The binder covers a mostly helical surface on the adenylation domain of a bacterial NAD-dependent DNA ligase, where arginines, glutamines and a histidine lie beside a small nonpolar patch. All structures and effects on binding described here are computed, not measured.

Target sequence: MNSLLQQRLRQFLVHSYLYYKLDESIINDTEYDRICMELRDLLKKHPEEDLPFRKIAEKALGDEASGYSIRQYPPSIISASMHLLYQNNYRQQMSFTHFLERFGARVATESHG

Starting binder, an 85-residue minibinder: SFSLKKFKKELKELDDFSGDFIKKLEEIEKREEDSEEEKLQKILKAINEFQEEARKHYGDKNSEKFLKFIEILNNAKSDIYGKLY

In silico complex, binder last:
Amino acid sequence: MNSLLQQRLRQFLVHSYLYYKLDESIINDTEYDRICMELRDLLKKHPEEDLPFRKIAEKALGDEASGYSIRQYPPSIISASMHLLYQNNYRQQMSFTHFLERFGARVATESHG
Amino acid sequence: SFSLKKFKKELKELDDFSGDFIKKLEEIEKREEDSEEEKLQKILKAINEFQEEARKHYGDKNSEKFLKFIEILNNAKSDIYGKLY
Repeated sequence: MNSLLQQRLRQFLVHSYLYYKLDESIINDTEYDRICMELRDLLKKHPEEDLPFRKIAEKALGDEASGYSIRQYPPSIISASMHLLYQNNYRQQMSFTHFLERFGARVATESHG
Repeated sequence: SFSLKKFKKELKELDDFSGDFIKKLEEIEKREEDSEEEKLQKILKAINEFQEEARKHYGDKNSEKFLKFIEILNNAKSDIYGKLY
């Protein structure tokens, strides 16, 4: 099991969601591009590794170097994205519930399904 | 960063309802075969399950105590996601 591959996959999906779906960013473009490149390389190096959400990343990174084409994100990734954005930018100002109300974001289905 | 000790203390001070949940957290922390990442993933799952138990326990109440539980749980989730992602 490759823990770096799993970490890069989670990072790729979260930061793609923030950037392309919410027009938000908590990392700079250089670091995002590095995550995309490293994940693509790790997926090629480990073709047998069965990971949650692997197919979403493989489809997006096939001919592109980013998550621009991803249409639907898993609810767990959306939940993580909202918590990370909250932690980075809003935690000192409001509760998570009030943060979600301001952003109109769908509540993560992981805790409410 | 996430502190299990602080998290447990906040839950205990609020209500005895969380006693079995706290025992589950202690069992997860004691697992020597799990990495820190694996433990955090299991704690996240346990928090999500406990949020549903708390919701059912208080029903439709918007009690001050229930709202404080949810705040404690959401803050813990944010800390854990910050470590995992």

The binder's fourth helix runs along the target's Ala80, His83, Leu84, Gln87, Arg91 and Phe96. Its tail reaches the target's Arg10, Gln11 and Val14, and its third helix also meets that arginine. Each mutant is made from, and compared with, the template: the best design so far.

## Mutant 1: F66Y

Problem: The binder's Phe66, in helix 4, has no steady target contact. Would F66Y disrupt binding?

Solution: No, predicted binding looks undisturbed. Tyr66 makes no steady contact either, so its added hydroxyl probably finds no partner on the target. The template keeps Phe66.

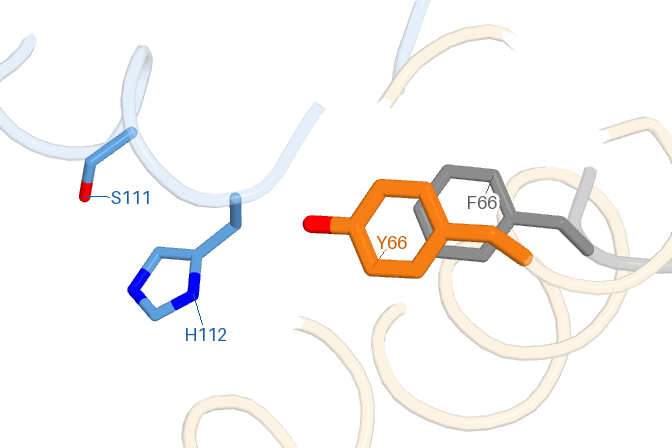
F66Y near the target's Ser111 and His112, with the old side chain gray, the new one orange and target residues blue. In every panel, a dashed line is a polar contact in that particular model; some don't hold up in repeat predictions, and the text doesn't count them.

## Mutant 2: K77N/L84V

Problem: In binder helix 4, Lys77 rests against the target's His83, and the backbone of Leu84 hydrogen-bonds to the target's Arg10. Is K77N/L84V likely to make the binder stickier?

Solution: No, it is predicted to be far less sticky, and the template stays. The binder cannot be placed reliably. Asparagine may be too short to cover the histidine, or valine may unsettle the helix end, but their effects cannot be separated.

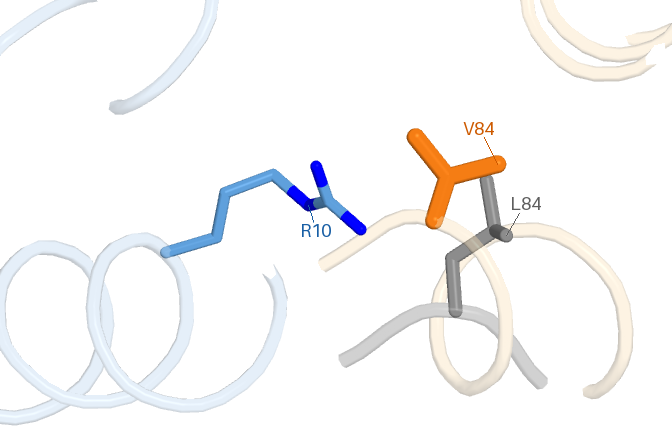
L84V beside the target's Arg10.

## Mutant 3: K77E/S78N

Problem: The binder's Lys77 touches target His83, while its neighbor Ser78 hydrogen-bonds to that histidine and contacts target Gln87. Can you tell whether K77E/S78N damages the interface?

Solution: Yes, predicted binding suffers greatly, and both substitutions are dropped. No dependable bound arrangement emerges. The charge reversal, crowding where the small serine sat, or both could be responsible.

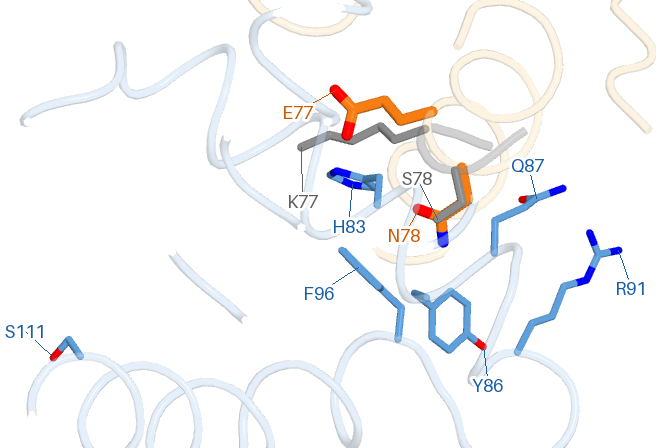
K77E/S78N with target residues including His83, Gln87 and Arg91.

## Mutant 4: D79Q

Problem: Asp79, in binder helix 4, forms a hydrogen bond with target Gln87 and a salt bridge with target Arg91. Does D79Q weaken or strengthen the association?

Solution: It weakens the predicted association, so Asp79 stays. The binder's placement becomes uncertain. Glutamine can hydrogen-bond but carries no charge, which suggests that the salt bridge matters.

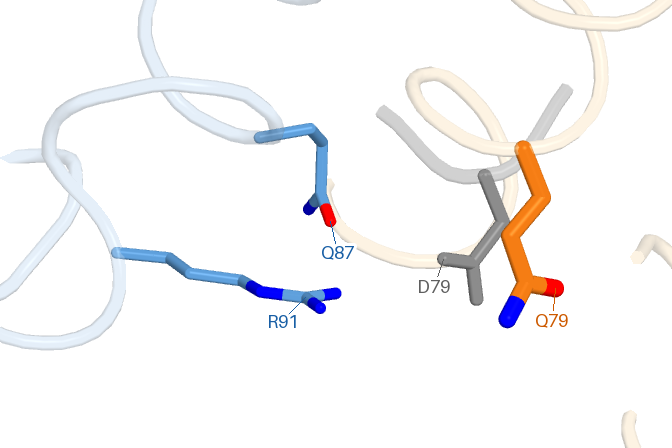
D79Q with the target's Gln87 and Arg91.

## Mutant 5: Q41F

Problem: Gln41, in binder helix 3, only grazes the target's Arg10. Would you expect Q41F to help the binder engage?

Solution: Yes, it is predicted to help, and Q41F enters the template. Phe41 lies against that arginine, which already forms a salt bridge with the binder's Glu37. A flat aromatic ring probably offers it a broader resting surface than glutamine does.

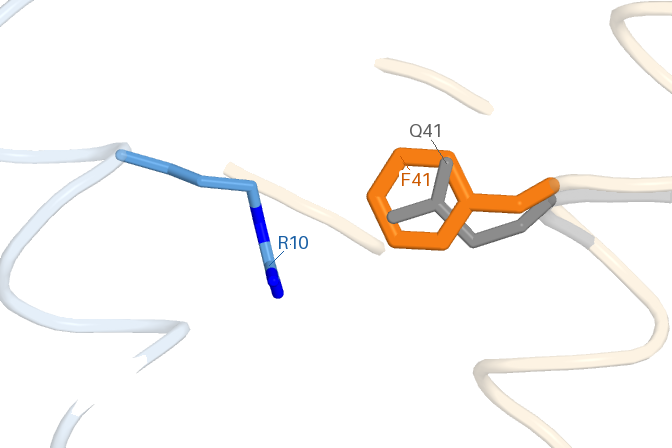
Q41F beside the target's Arg10.

## Mutant 6: K77R

Problem: The binder's Lys77 leans on the target's His83. What is the effect of K77R on binding?

Solution: Negative, as modelled, so Lys77 remains. Arg77 keeps both the charge and the histidine contact, so the contacts do not explain the loss. Its broader tip may simply fit less well.

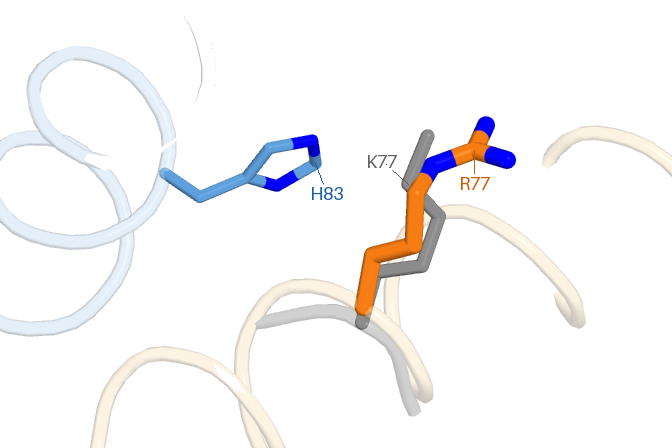
K77R beside the target's His83.

## Mutant 7: N74L

Problem: Asn74, in binder helix 4, sits against the target's Phe96. Would N74L disrupt binding?

Solution: Yes, predicted binding is weakened, and the template is unchanged. Leu74 still meets the ring, but the binder's Asn75 loses contact with the target's Arg91. Although leucine seems a natural partner for phenylalanine, it may shift this stretch of helix.

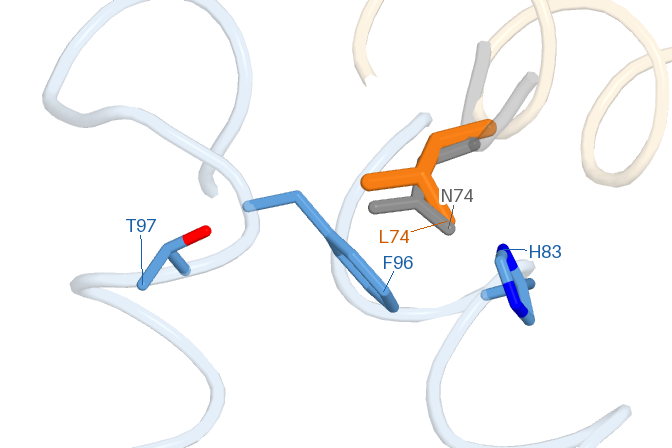
N74L with the target's His83, Phe96 and Thr97.

## Mutant 8: D79Y

Problem: The binder's Asp79 links to the target's Gln87 and Arg91. Is D79Y likely to make the binder stickier?

Solution: No, it is expected to be less sticky and is set aside. Tyr79 merely brushes target Gln87, the salt bridge disappears, and binder Asn75 also parts from target Arg91. As with glutamine, losing the negative charge is a likely cause.

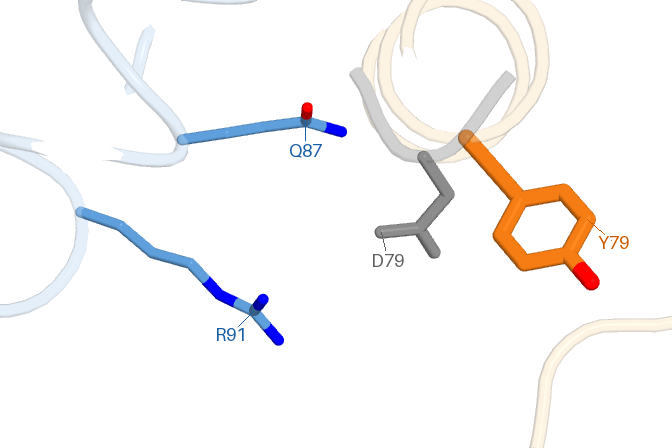
D79Y with the target's Gln87 and Arg91.

## Mutant 9: Y85V

Problem: Tyr85, in the binder's terminal loop, contacts the target's Arg10, Val14, Ala80 and Leu84, and its backbone hydrogen-bonds to target Gln11. Can you tell whether Y85V damages the interface?

Solution: No damage is predicted: binding benefits greatly, and Y85V joins the template. Val85 keeps the backbone bond and nestles against the target's Gln11, Val14 and Leu84. A compact nonpolar side chain probably fits this patch better than a bulky ring, even though it gives up target Arg10 and Ala80.

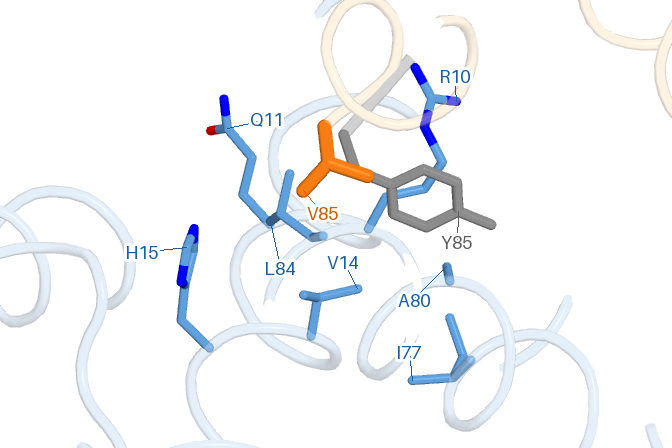
Y85V with target residues including Arg10, Gln11, Val14, Ala80 and Leu84.

## Mutant 10: Q51I

Problem: Gln51, in binder helix 3, has no lasting target contact. Does Q51I weaken or strengthen the association?

Solution: It weakens the computed association, so Gln51 is retained. Ile51 has no lasting contact either, leaving the result unexplained by the interface.

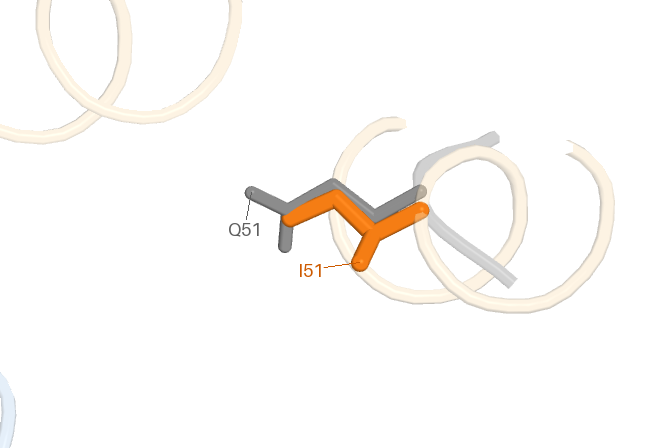
Q51I, with no target residue close enough to draw.

## Mutant 11: N48D/E71D

Problem: Neither Asn48 in binder helix 3 nor Glu71 in binder helix 4 steadily touches the target. Would you expect N48D/E71D to help engagement?

Solution: Yes, it is predicted to help, and both substitutions pass into the template. Asp48 lightly touches target Gly113, and Asp71 skims target Ser95. Such faint contacts explain little, and neither substitution can be credited alone.

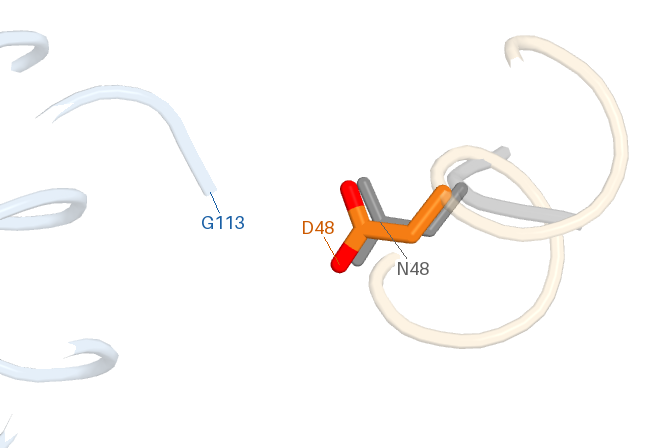
N48D near the target's Gly113.

## Mutant 12: R55Y

Problem: Arg55, in binder helix 3, lacks a steady partner on the target. What is the effect of R55Y?

Solution: Neutral, by prediction, and the template stands. Tyr55 finds no steady partner either, which probably explains why trading a charge for a ring matters so little.

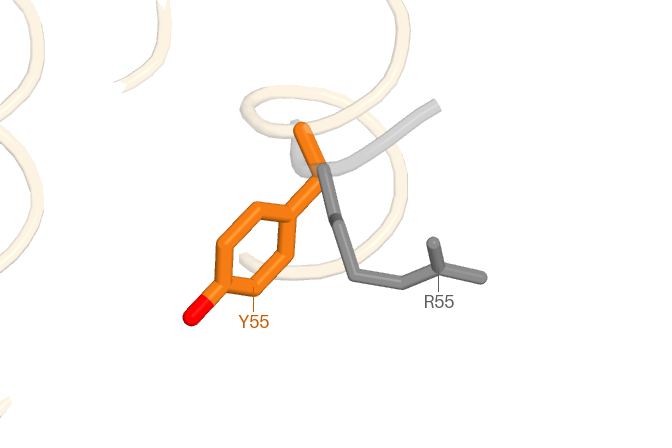
R55Y, with no target residue near enough to show.

## Mutant 13: N74I

Problem: The binder's Asn74 now contacts both His83 and Phe96 of the target. Would N74I disrupt binding?

Solution: Yes, predicted binding is severely disrupted, so Asn74 stays. Ile74 keeps both contacts, and binder Tyr81 gains one with target Leu84, but binder Asn75 loses target Arg91. Leucine brings the same loss, suggesting that these branched nonpolar side chains alter how the helix sits.

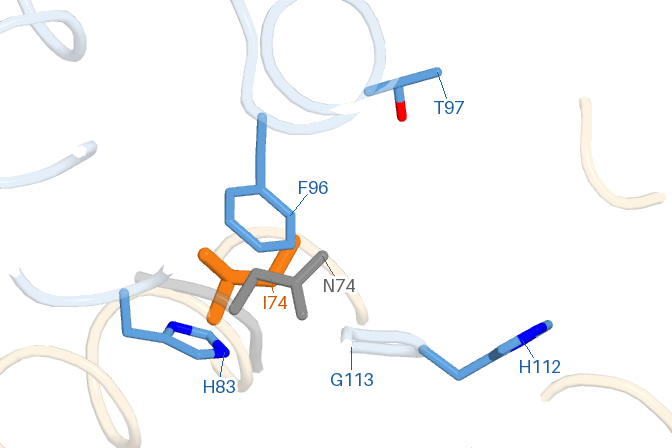
N74I with target residues including His83, Phe96 and Thr97.

## Mutant 14: Q51Y/D79Y

Problem: The binder's Gln51 now grazes target Gly113. The binder's Asp79 hydrogen-bonds to target Gln87, including through backbone, and pairs with target Arg91. Is Q51Y/D79Y likely to make the binder stickier?

Solution: No, it is predicted to be much less sticky and is discarded. Neither tyrosine holds a target contact, and binder Asn75 separates from target Arg91. D79Y alone hurts an earlier template, so it probably contributes, while the share due to Q51Y is unknown.

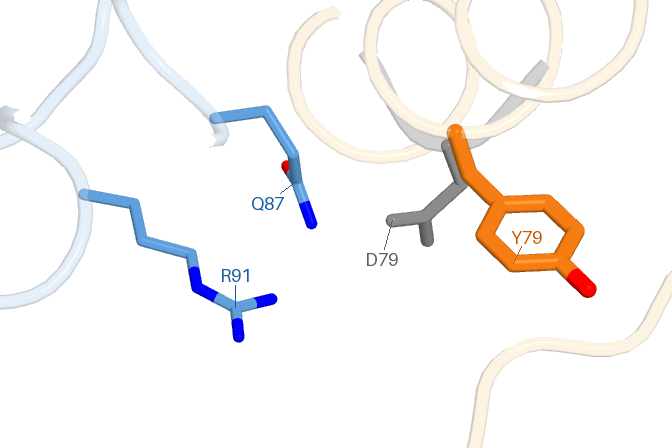
D79Y beside the target's Gln87 and Arg91.

## Mutant 15: E49K

Problem: Glu49, in binder helix 3, makes no persistent target contact. Can you tell whether E49K damages the interface?

Solution: Binding is expected to hold about level, and the template keeps Glu49. Lys49 also lacks a persistent contact, so the charge here seems to matter little.

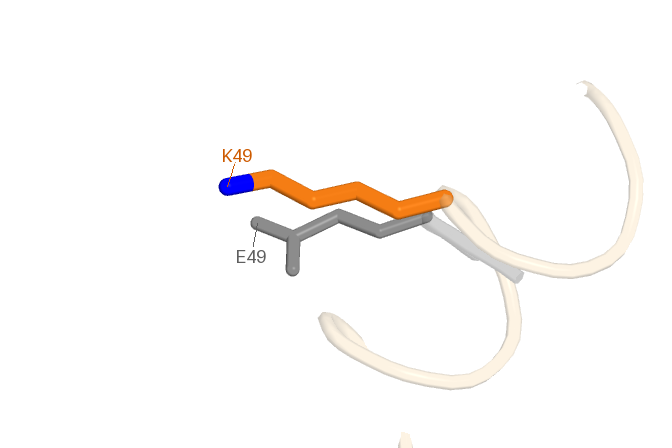
E49K, with no target residue within drawing range.

## Mutant 16: L84F

Problem: The binder's Leu84, at the end of helix 4, hydrogen-bonds through its backbone to target Arg10. Does L84F weaken or strengthen the association?

Solution: It sharply weakens the predicted association, and leucine is kept. No trustworthy bound position is found. Although the bond uses the backbone, leucine's shape may help position it, which would also fit the result for K77N/L84V.

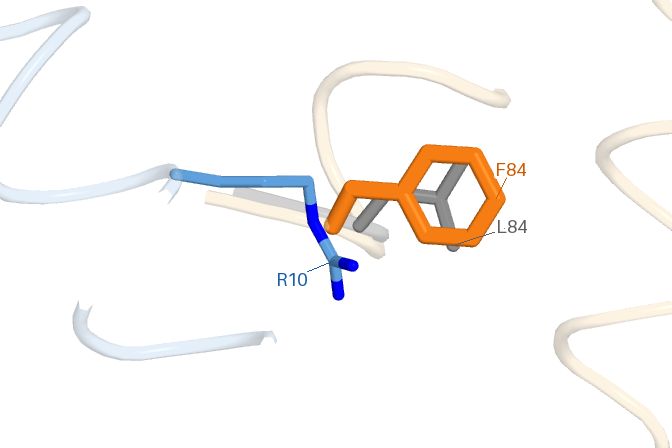
L84F beside the target's Arg10.

## Mutant 17: I70V

Problem: Ile70, in binder helix 4, just reaches the target's Thr97. Would you expect I70V to help engagement?

Solution: No, modelled engagement seems unaffected, and the template stays. Val70 makes the same glancing contact, so isoleucine's extra carbon probably adds little.

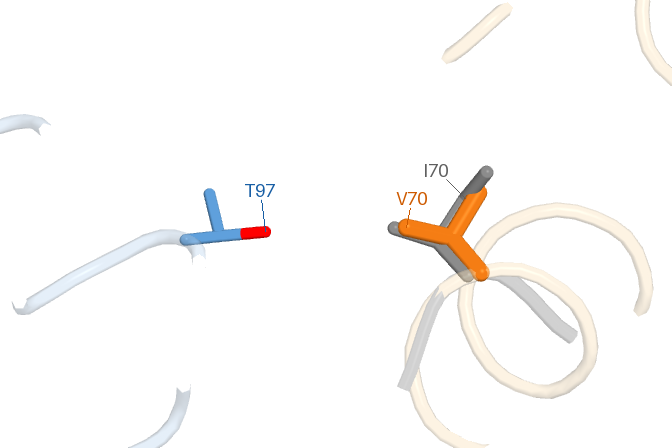
I70V near the target's Thr97.

## What this target wants

The best design carries Q41F/N48D/E71D/Y85V. It is predicted to bind far better than the starting binder, with a confidently modelled interface.

Final sequence: SFSLKKFKKELKELDDFSGDFIKKLEEIEKREEDSEEEKLFKILKAIDEFQEEARKHYGDKNSEKFLKFIDILNNAKSDIYGKLV

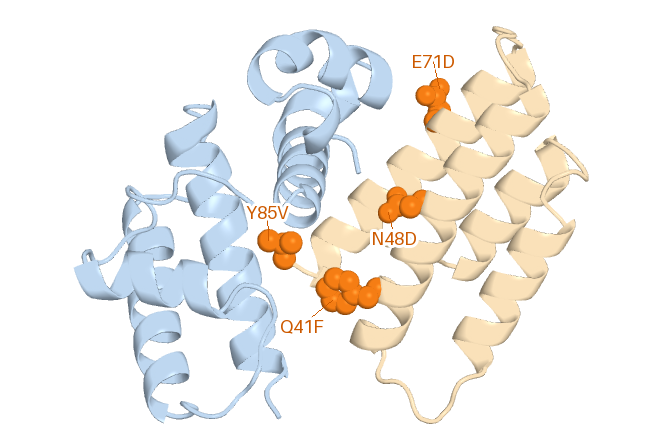
The final complex, with the target pale blue, the binder pale orange and side chains that differ from the start as orange spheres.

The predictions favor an interface carried by binder helix 4 and the tail, with support from helix 3. Along helix 4, they favor Asp79 to pair with target Arg91 and Gln87, Asn74 against target His83 and Phe96, and Lys77 over arginine at target His83. The best design also retains Asn75 against target Arg91, Ser78 hydrogen-bonded to target His83, and Tyr81 on target Ala80 and His83, though none of these is varied alone.

Around the target's Arg10, the favored binder offers an acid at position 37, an aromatic ring at 41 and the backbone of a leucine at 84. At binder position 85, a compact valine suits the target's Val14 and Leu84. Aspartates at binder positions 48 and 71 are favored as a pair.

The predictions argue against neutral replacements for the binder's Asp79, branched nonpolar residues at 74, bulky rings at 84 or 85, isoleucine at 51, and the pairs K77N/L84V and K77E/S78N. The substitutions tried at binder positions 49, 55, 66 and 70 make little predicted difference.